# Editing a minibinder against Chlamydia ribosomal protein uL29

The binder covers a helical surface of large ribosomal subunit protein uL29 from Chlamydia trachomatis serovar L2, where alanine, leucine and isoleucine side chains lie among lysines, arginines and other polar residues. The binder itself is a helical miniprotein of 73 residues.

Target sequence: MGAKKNLLAELREKSSEELDEFIRDNKKALFALRAEAALQNKVVKTHQFSLYKKSIARALIIKQEKKDRVHG

Starting binder sequence: GFSEETIDELEYIMKSMGLDNGFSPRTASMMASFFARQLRRKSAKEPDKIMDEMEAVFDGELEFDDDFIKKFN

Backbone model:
């Protein structure tokens, strides 16, 4: 709950370019996490996968909202 | 309005979340397609709320049933 509020506030403060970088970084972290889990027999919980994916989804939505404001 | 590219990316992510949380590929795909469709609609006024509902369903806090689906009509 608290971490979600902080994430949304941080993402809304970012520019579209910063959001793209944030998305790219989270995708890289997600890929690394999948590779680590495969090598270490599921040391990483599915909760961590979901956290990265939720962050990417929120960033995509906020990026689109900013794009709509500029065009609209 | 969300671009088709953004919708496709979100649908992929949502399906992947479903698989990570133990849903079957069929169910995860069906749920992801539903939420992508809601985001695509021009009447989708609160995309953050749609994502909150999606997270709750994939986390198992809400049931993905007919009553839930009716909330988006």
């Amino acid at each position: 709950m608290g971490a979600k509020k902080n994430l949304l506030a941080e993402l809304r403060e970012k520019s579209s370019e910063e959001l793209d970088e944030f998305i790219r970084d989270n995708k890289k972290a997600l890929f690394a996490l999948r590779a680590e889990a495969a090598l270490q027999n599921k040391v990483v919980k599915t909760h961590q996968f979901s956290l990265y994916k939720k962050s990417i989804a929120r960033a995509l939505i906020i990026k689109q909202e900013k794009k709509d404001r500029v065009h609209g | 309005g969300f671009s088709e590219e953004t919708i496709d990316e979100l649908e992929y992510i949502m399906k992947s979340m479903g698989l990570d949380n133990g849903f079957s590929p069929r169910t995860a795909s069906m749920m992801a397609s539903f939420f992508a469709r809601q985001l695509r609609r021009k009447s989708a006024k609160e995309p953050d709320k749609i994502m909150d509902e999606m997270e709750a369903v994939f986390d198992g806090e809400l049931e993905f049933d007919d009553d839930f689906i009716k909330k988006f009509n």

Every structure here is a computer model, and every effect on binding is predicted from such models rather than measured. Each step edits the best design so far, called the reference, and is compared with it.

## Step 1: aspartate 48 to glutamate

Changing aspartate 48 to glutamate in the binder's third helix is predicted to be harmless, but brings no gain. Asp48 forms salt bridges with target Arg12 and Arg58 while sitting near the like charge of target Glu65. The longer glutamate keeps only the Arg12 bridge and remains close to Glu65. The starting design stays the reference.

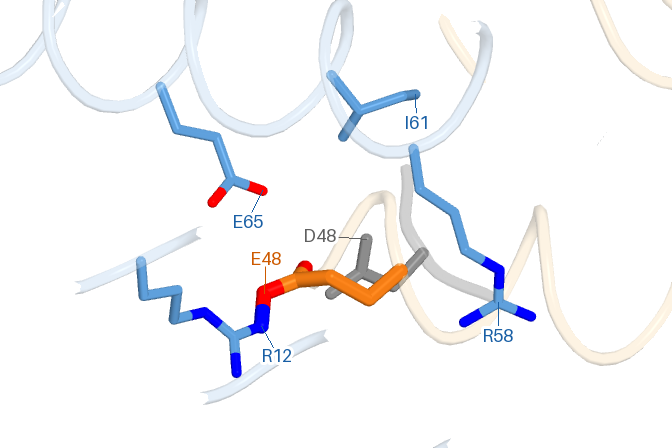
Aspartate 48 to glutamate, with the old side chain in gray, the new one in orange, and target Arg12, Arg58, Ile61 and Glu65 in blue. Each close-up shows one of several predicted models, with close polar atoms joined by dashes; the text counts only contacts that most of the models share.

## Step 2: isoleucine 13 to leucine, aspartate 48 to serine

With isoleucine 13 changed to leucine and aspartate 48 to serine, the modelled interface improves. Leu13, in the first helix, keeps isoleucine's contacts with target Lys53 and Ile56 and also reaches Ala57. Ser48 trades the salt bridges for hydrogen bonds to target Arg12 and Glu65. A better nonpolar fit, relief of charge repulsion, or both could be responsible. Both edits enter the reference.

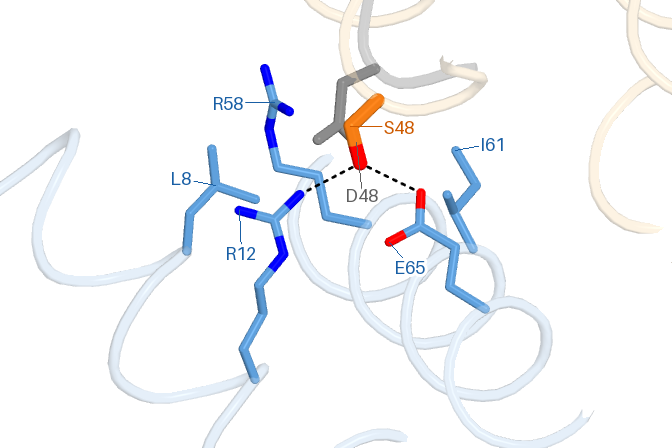
Aspartate 48 to serine, with target Leu8, Arg12, Arg58, Ile61 and Glu65.

## Step 3: leucine 13 to isoleucine, asparagine 21 to tyrosine

Returning leucine 13 to isoleucine while changing asparagine 21 to tyrosine makes predicted binding much weaker. Position 13 loses target Ala57. Farther along the first helix, Asn21 only grazes target Ser50, whereas tyrosine rests against it and hydrogen-bonds to target Lys54. New contacts evidently do not guarantee a better design, although neither edit can be blamed alone. Both are dropped.

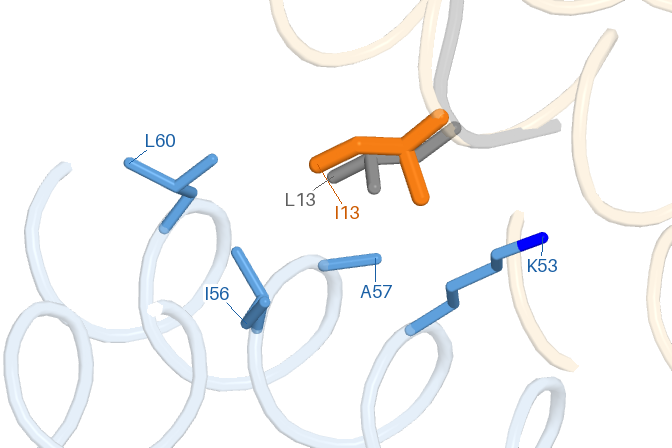
Leucine 13 to isoleucine, with target Lys53, Ile56, Ala57 and Leu60.

## Step 4: leucine 13 to methionine

Computed binding goes down sharply on changing leucine 13 to methionine. Leucine lies against target Lys53, Ile56 and Ala57, but the variant cannot be placed reliably on the target, so there are no new contacts to compare. Since methionine is also nonpolar, shape may matter here as well as hydrophobicity. Leu13 stays.

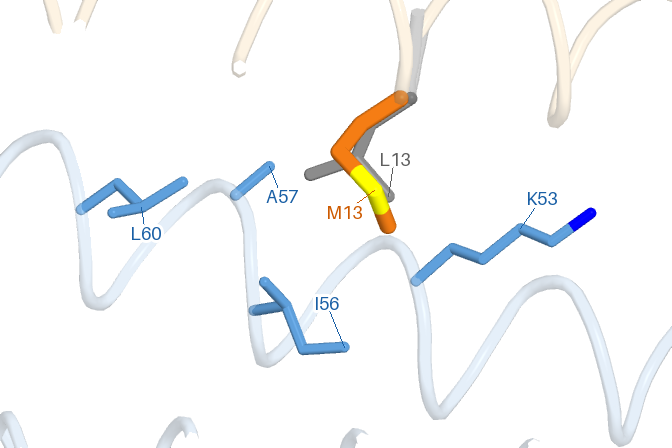
Leucine 13 to methionine, with target Lys53, Ile56, Ala57 and Leu60.

## Step 5: serine 48 to glycine

The edit of serine 48 to glycine is predicted to be very harmful. Serine's hydrogen bonds to target Arg12 and Glu65 disappear, leaving only faint contact with Ile61 and Glu65. This suggests that serine does more than remove a negative charge, though glycine may also loosen the helix. The reference keeps Ser48.

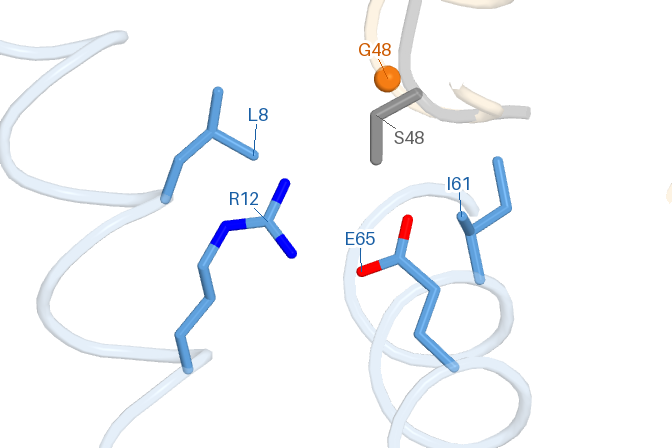
Serine 48 to glycine, with target Leu8, Arg12, Ile61 and Glu65.

## Step 6: leucine 13 to arginine

Changing leucine 13 to arginine leaves predicted binding far weaker. No dependable bound arrangement emerges, so any explanation is tentative. Arginine would bring a positive charge beside target Lys53 and into the nonpolar site that leucine fills at Ile56 and Ala57. The edit is discarded.

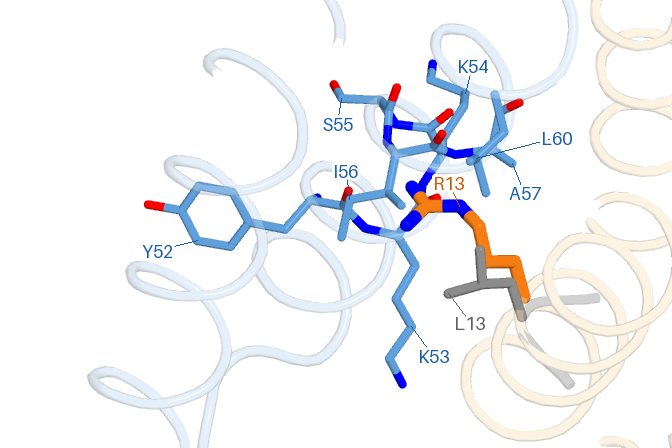
Leucine 13 to arginine, laid onto the reference's pose, with target residues including Lys53, Ile56, Ala57 and Leu60.

## Step 7: serine 16 to aspartate

The modelled interface deteriorates on changing serine 16 to aspartate in the first helix. Serine touches target Lys53 and hydrogen-bonds to it, while aspartate forms salt bridges with both Lys53 and Arg34. Elsewhere, binder Met51 loses contact with target Arg58. The new bridges may not repay the cost of stripping water from the charges, but the contacts alone do not explain the result. Ser16 remains.

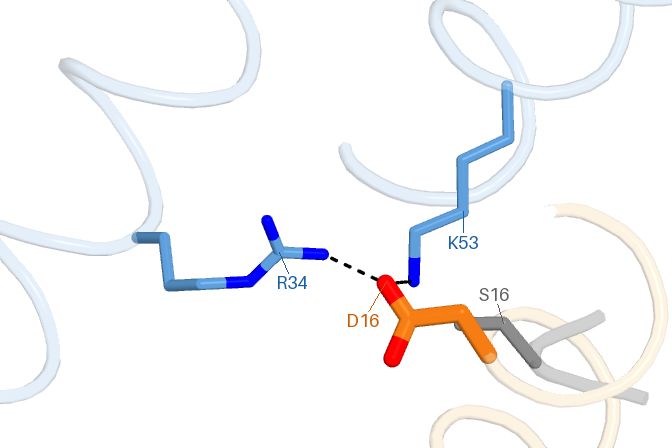
Serine 16 to aspartate, with target Arg34 and Lys53.

## Step 8: leucine 13 to histidine

Editing leucine 13 to histidine sends computed binding steeply down. The variant's placement is too uncertain for its contacts to be read. A flat, polar ring is plausibly a poor substitute for leucine against target Ile56, Ala57 and the hydrocarbon stem of Lys53. The reference is unchanged.

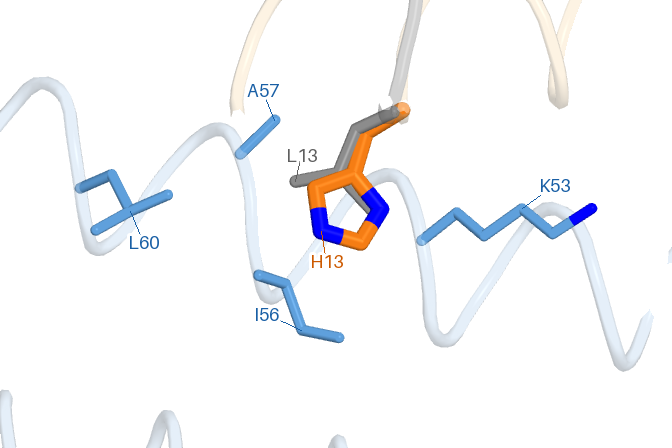
Leucine 13 to histidine, with target Lys53, Ile56, Ala57 and Leu60.

## Step 9: alanine 32 to glycine

Changing alanine 32 to glycine in the second helix is predicted to be helpful. Neither residue has a lasting contact with the target, yet binder Phe35 and Pro47 now meet target Ile61. The effect appears indirect: removing a methyl group may let the binder's helices settle differently. Gly32 is carried forward.

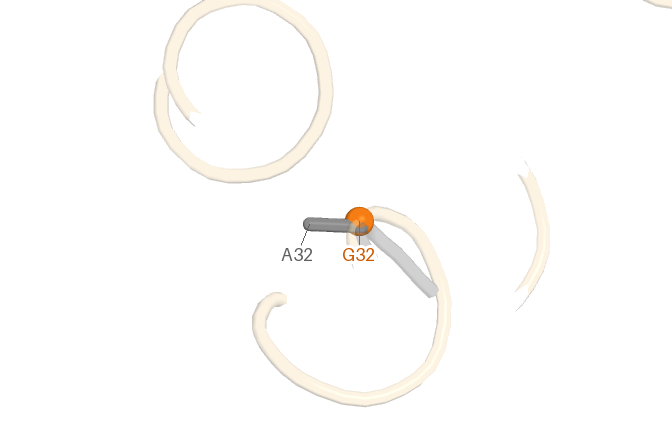
Alanine 32 to glycine, with no target residue near enough to be drawn.

## Step 10: proline 47 to isoleucine

Predicted binding is stronger after changing proline 47 to isoleucine in the third helix. Both side chains touch target Ile61, so the contact changes lie elsewhere. Binder Ala44 now meets target Gln64 and Glu65, and Ser48 gains a backbone hydrogen bond to target Arg58, while a few contacts vanish, including that of binder Phe35 with Ile61. Replacing the rigid proline may let this helix seat better while preserving a nonpolar contact. Ile47 joins the reference.

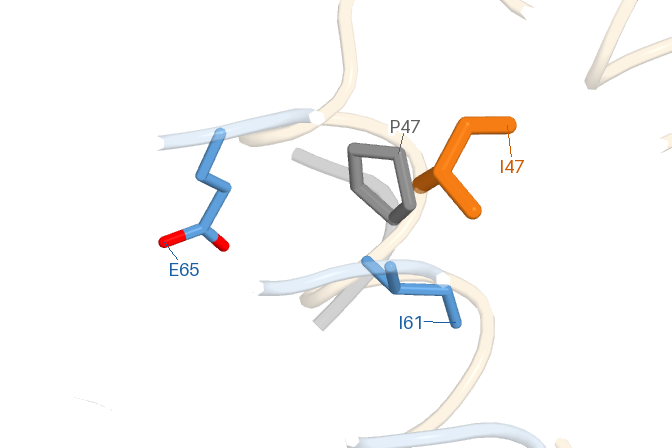
Proline 47 to isoleucine, with target Ile61 and Glu65.

## Step 11: isoleucine 47 to tryptophan

Changing isoleucine 47 to tryptophan is predicted to be harmful. The large ring keeps the contact with target Ile61 and extends to Gln64, but binder Ala44 loses Gln64, and binder Asp20 no longer rests on target Ser50. The extra bulk may shift how the binder sits. Ile47 is retained.

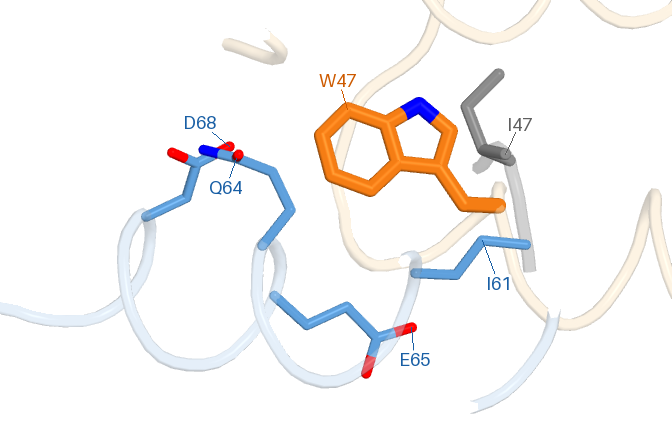
Isoleucine 47 to tryptophan, with target Ile61, Gln64, Glu65 and Asp68.

## Step 12: lysine 45 to isoleucine

Computed binding holds about level on changing lysine 45 to isoleucine in the third helix. Lysine only brushes target Glu65, and isoleucine makes fuller contact, but binder Ser48 loses its hydrogen bond to target Arg12. Gain and loss may cancel, or this position may matter little. The reference keeps Lys45.

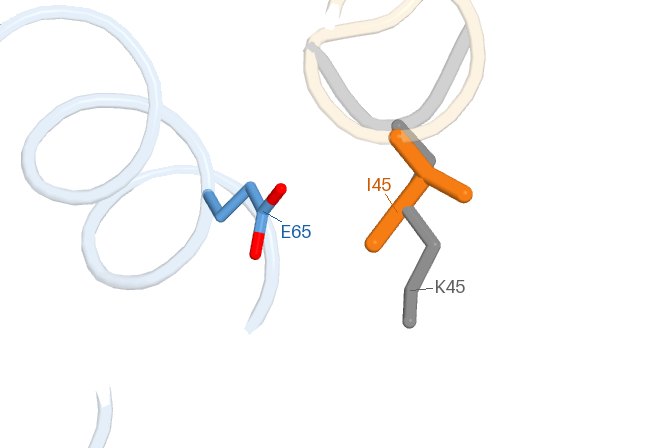
Lysine 45 to isoleucine, with target Glu65.

## Step 13: methionine 17 to tryptophan, glutamate 55 to aspartate

When methionine 17 goes to tryptophan and glutamate 55 to aspartate, the modelled interface deteriorates. Met17, in the first helix, lies along target Lys53 and Lys54; tryptophan gives up Lys53 and hydrogen-bonds to target Ser50, which binder Asp20 no longer engages. In the third helix, the shorter Asp55 keeps the salt bridge to target Arg58 but swaps Lys4 for Lys54. Either rearrangement could be costly, and neither edit is kept.

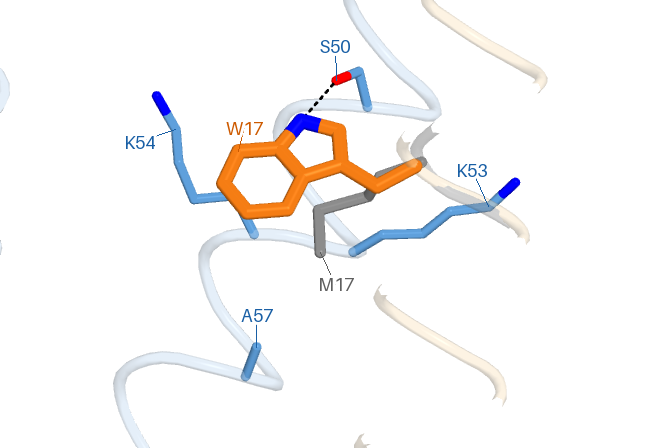
Methionine 17 to tryptophan, with target Ser50, Lys53, Lys54 and Ala57.

## Step 14: leucine 10 to tyrosine

Changing leucine 10 to tyrosine in the first helix makes predicted binding much weaker. Tyrosine covers target Ala57, Leu60 and Ile61, as leucine does, and adds a hydrogen bond to the Ala57 backbone. However, binder Asp20 loses target Ser50, and binder Ser48 loses target Arg12. These distant losses suggest that a bulky ring at the center pushes the binder out of position. Leu10 stays.

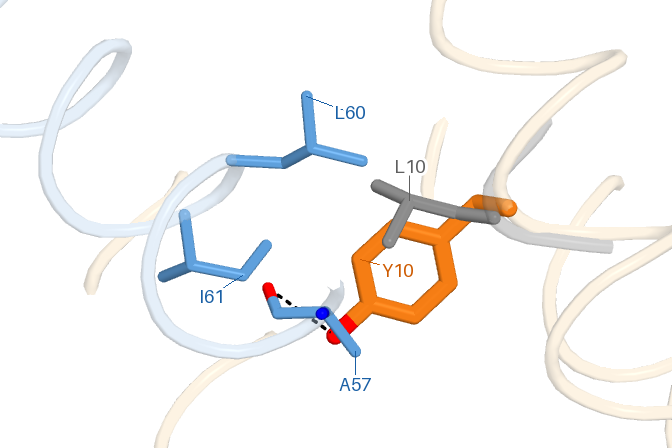
Leucine 10 to tyrosine, with target Ala57, Leu60 and Ile61.

## Step 15: serine 16 to methionine, aspartate 52 to tyrosine

Together, serine 16 to methionine and aspartate 52 to tyrosine bring computed binding down. Met16 still touches target Lys53 but lacks serine's hydrogen bond. Tyr52, in the third helix, leans on target Lys4 instead of forming a salt bridge with Arg58. Each edit removes a polar partner for a positive side chain, so either may contribute. Both are set aside.

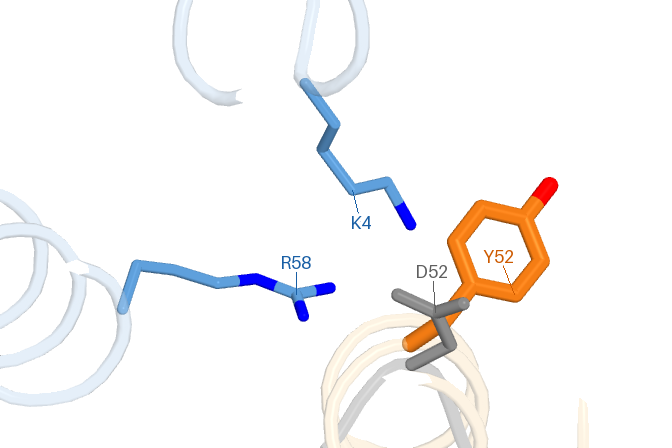
Aspartate 52 to tyrosine, with target Lys4 and Arg58.

## Step 16: isoleucine 47 to lysine, serine 48 to valine

Pairing isoleucine 47 to lysine with serine 48 to valine is predicted to be very harmful. Lys47 still reaches target Ile61, but brings a charge to a nonpolar contact. Val48 touches target Leu8 and gives up the hydrogen bonds to Arg12 and Arg58. Both look like chemical mismatches, though their effects cannot be separated. The reference stands.

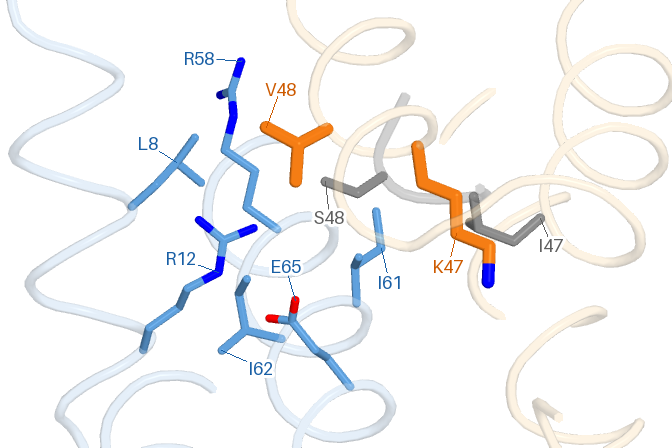
Isoleucine 47 to lysine and serine 48 to valine, with target Leu8, Arg12, Arg58, Ile61, Ile62 and Glu65.

## Step 17: phenylalanine 2 to valine

The modelled interface deteriorates greatly on changing phenylalanine 2 to valine in the binder's opening loop. The ring spans target Ile61 and Gln64, whereas valine reaches only Gln64, and binder Gly1 loses its backbone hydrogen bond to that residue. Phenylalanine probably both covers Ile61 and steadies the loop. Phe2 is kept.

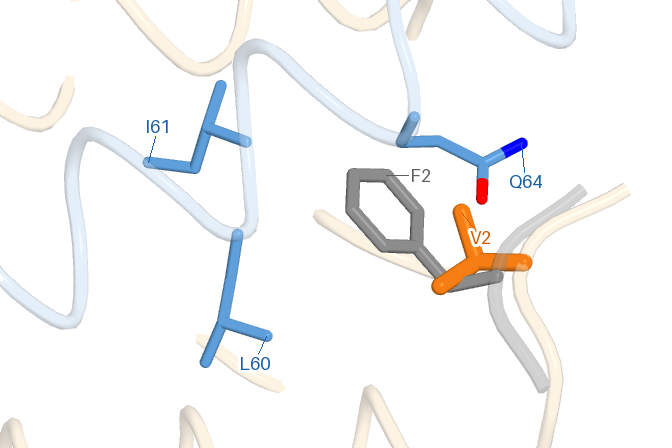
Phenylalanine 2 to valine, with target Leu60, Ile61 and Gln64.

## The resulting design

The best of the series is the reference from step 10, carrying isoleucine 13 to leucine, alanine 32 to glycine, proline 47 to isoleucine and aspartate 48 to serine. Its predicted binding is far stronger than that of the start, and its interface is modelled with confidence.

Final binder sequence: GFSEETIDELEYLMKSMGLDNGFSPRTASMMGSFFARQLRRKSAKEISKIMDEMEAVFDGELEFDDDFIKKFN

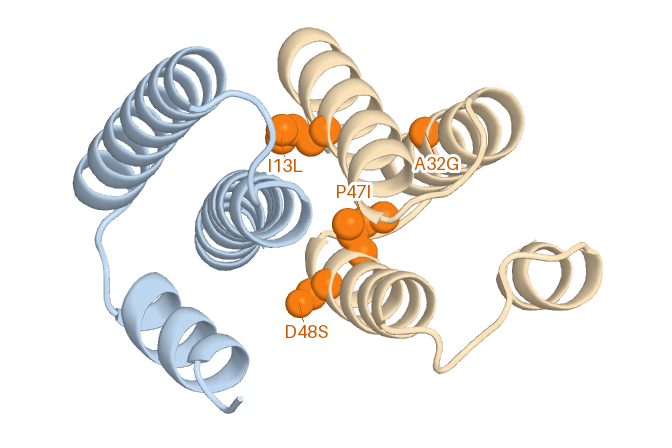
The whole final complex, with the target in pale blue, the binder in pale orange and the side chains that differ from the start as orange spheres.

## What this target wants from a binder

The predictions favor closely fitted nonpolar side chains over target Ile56, Ala57, Leu60 and Ile61: leucines at binder positions 10 and 13, phenylalanine at 2 and isoleucine at 47. They disfavor larger aromatic residues at 10 and 47, the smaller valine at 2, and methionine, arginine or histidine at 13.

Around that patch they favor polar partners, notably a small hydrogen-bonding serine, rather than glycine, at binder position 48, near target Arg12 and Glu65. Binder Ser16 is preferred to aspartate beside target Lys53. Binder Met17 along the target's lysines, and the acidic Asp52 and Glu55 facing target Arg58, also seem worth keeping, although that evidence comes from paired edits. Away from the interface, glycine is favored over alanine at binder position 32. Avoid judging an edit by one added salt bridge or hydrogen bond, since several variants gain such a contact and still have weaker predicted binding.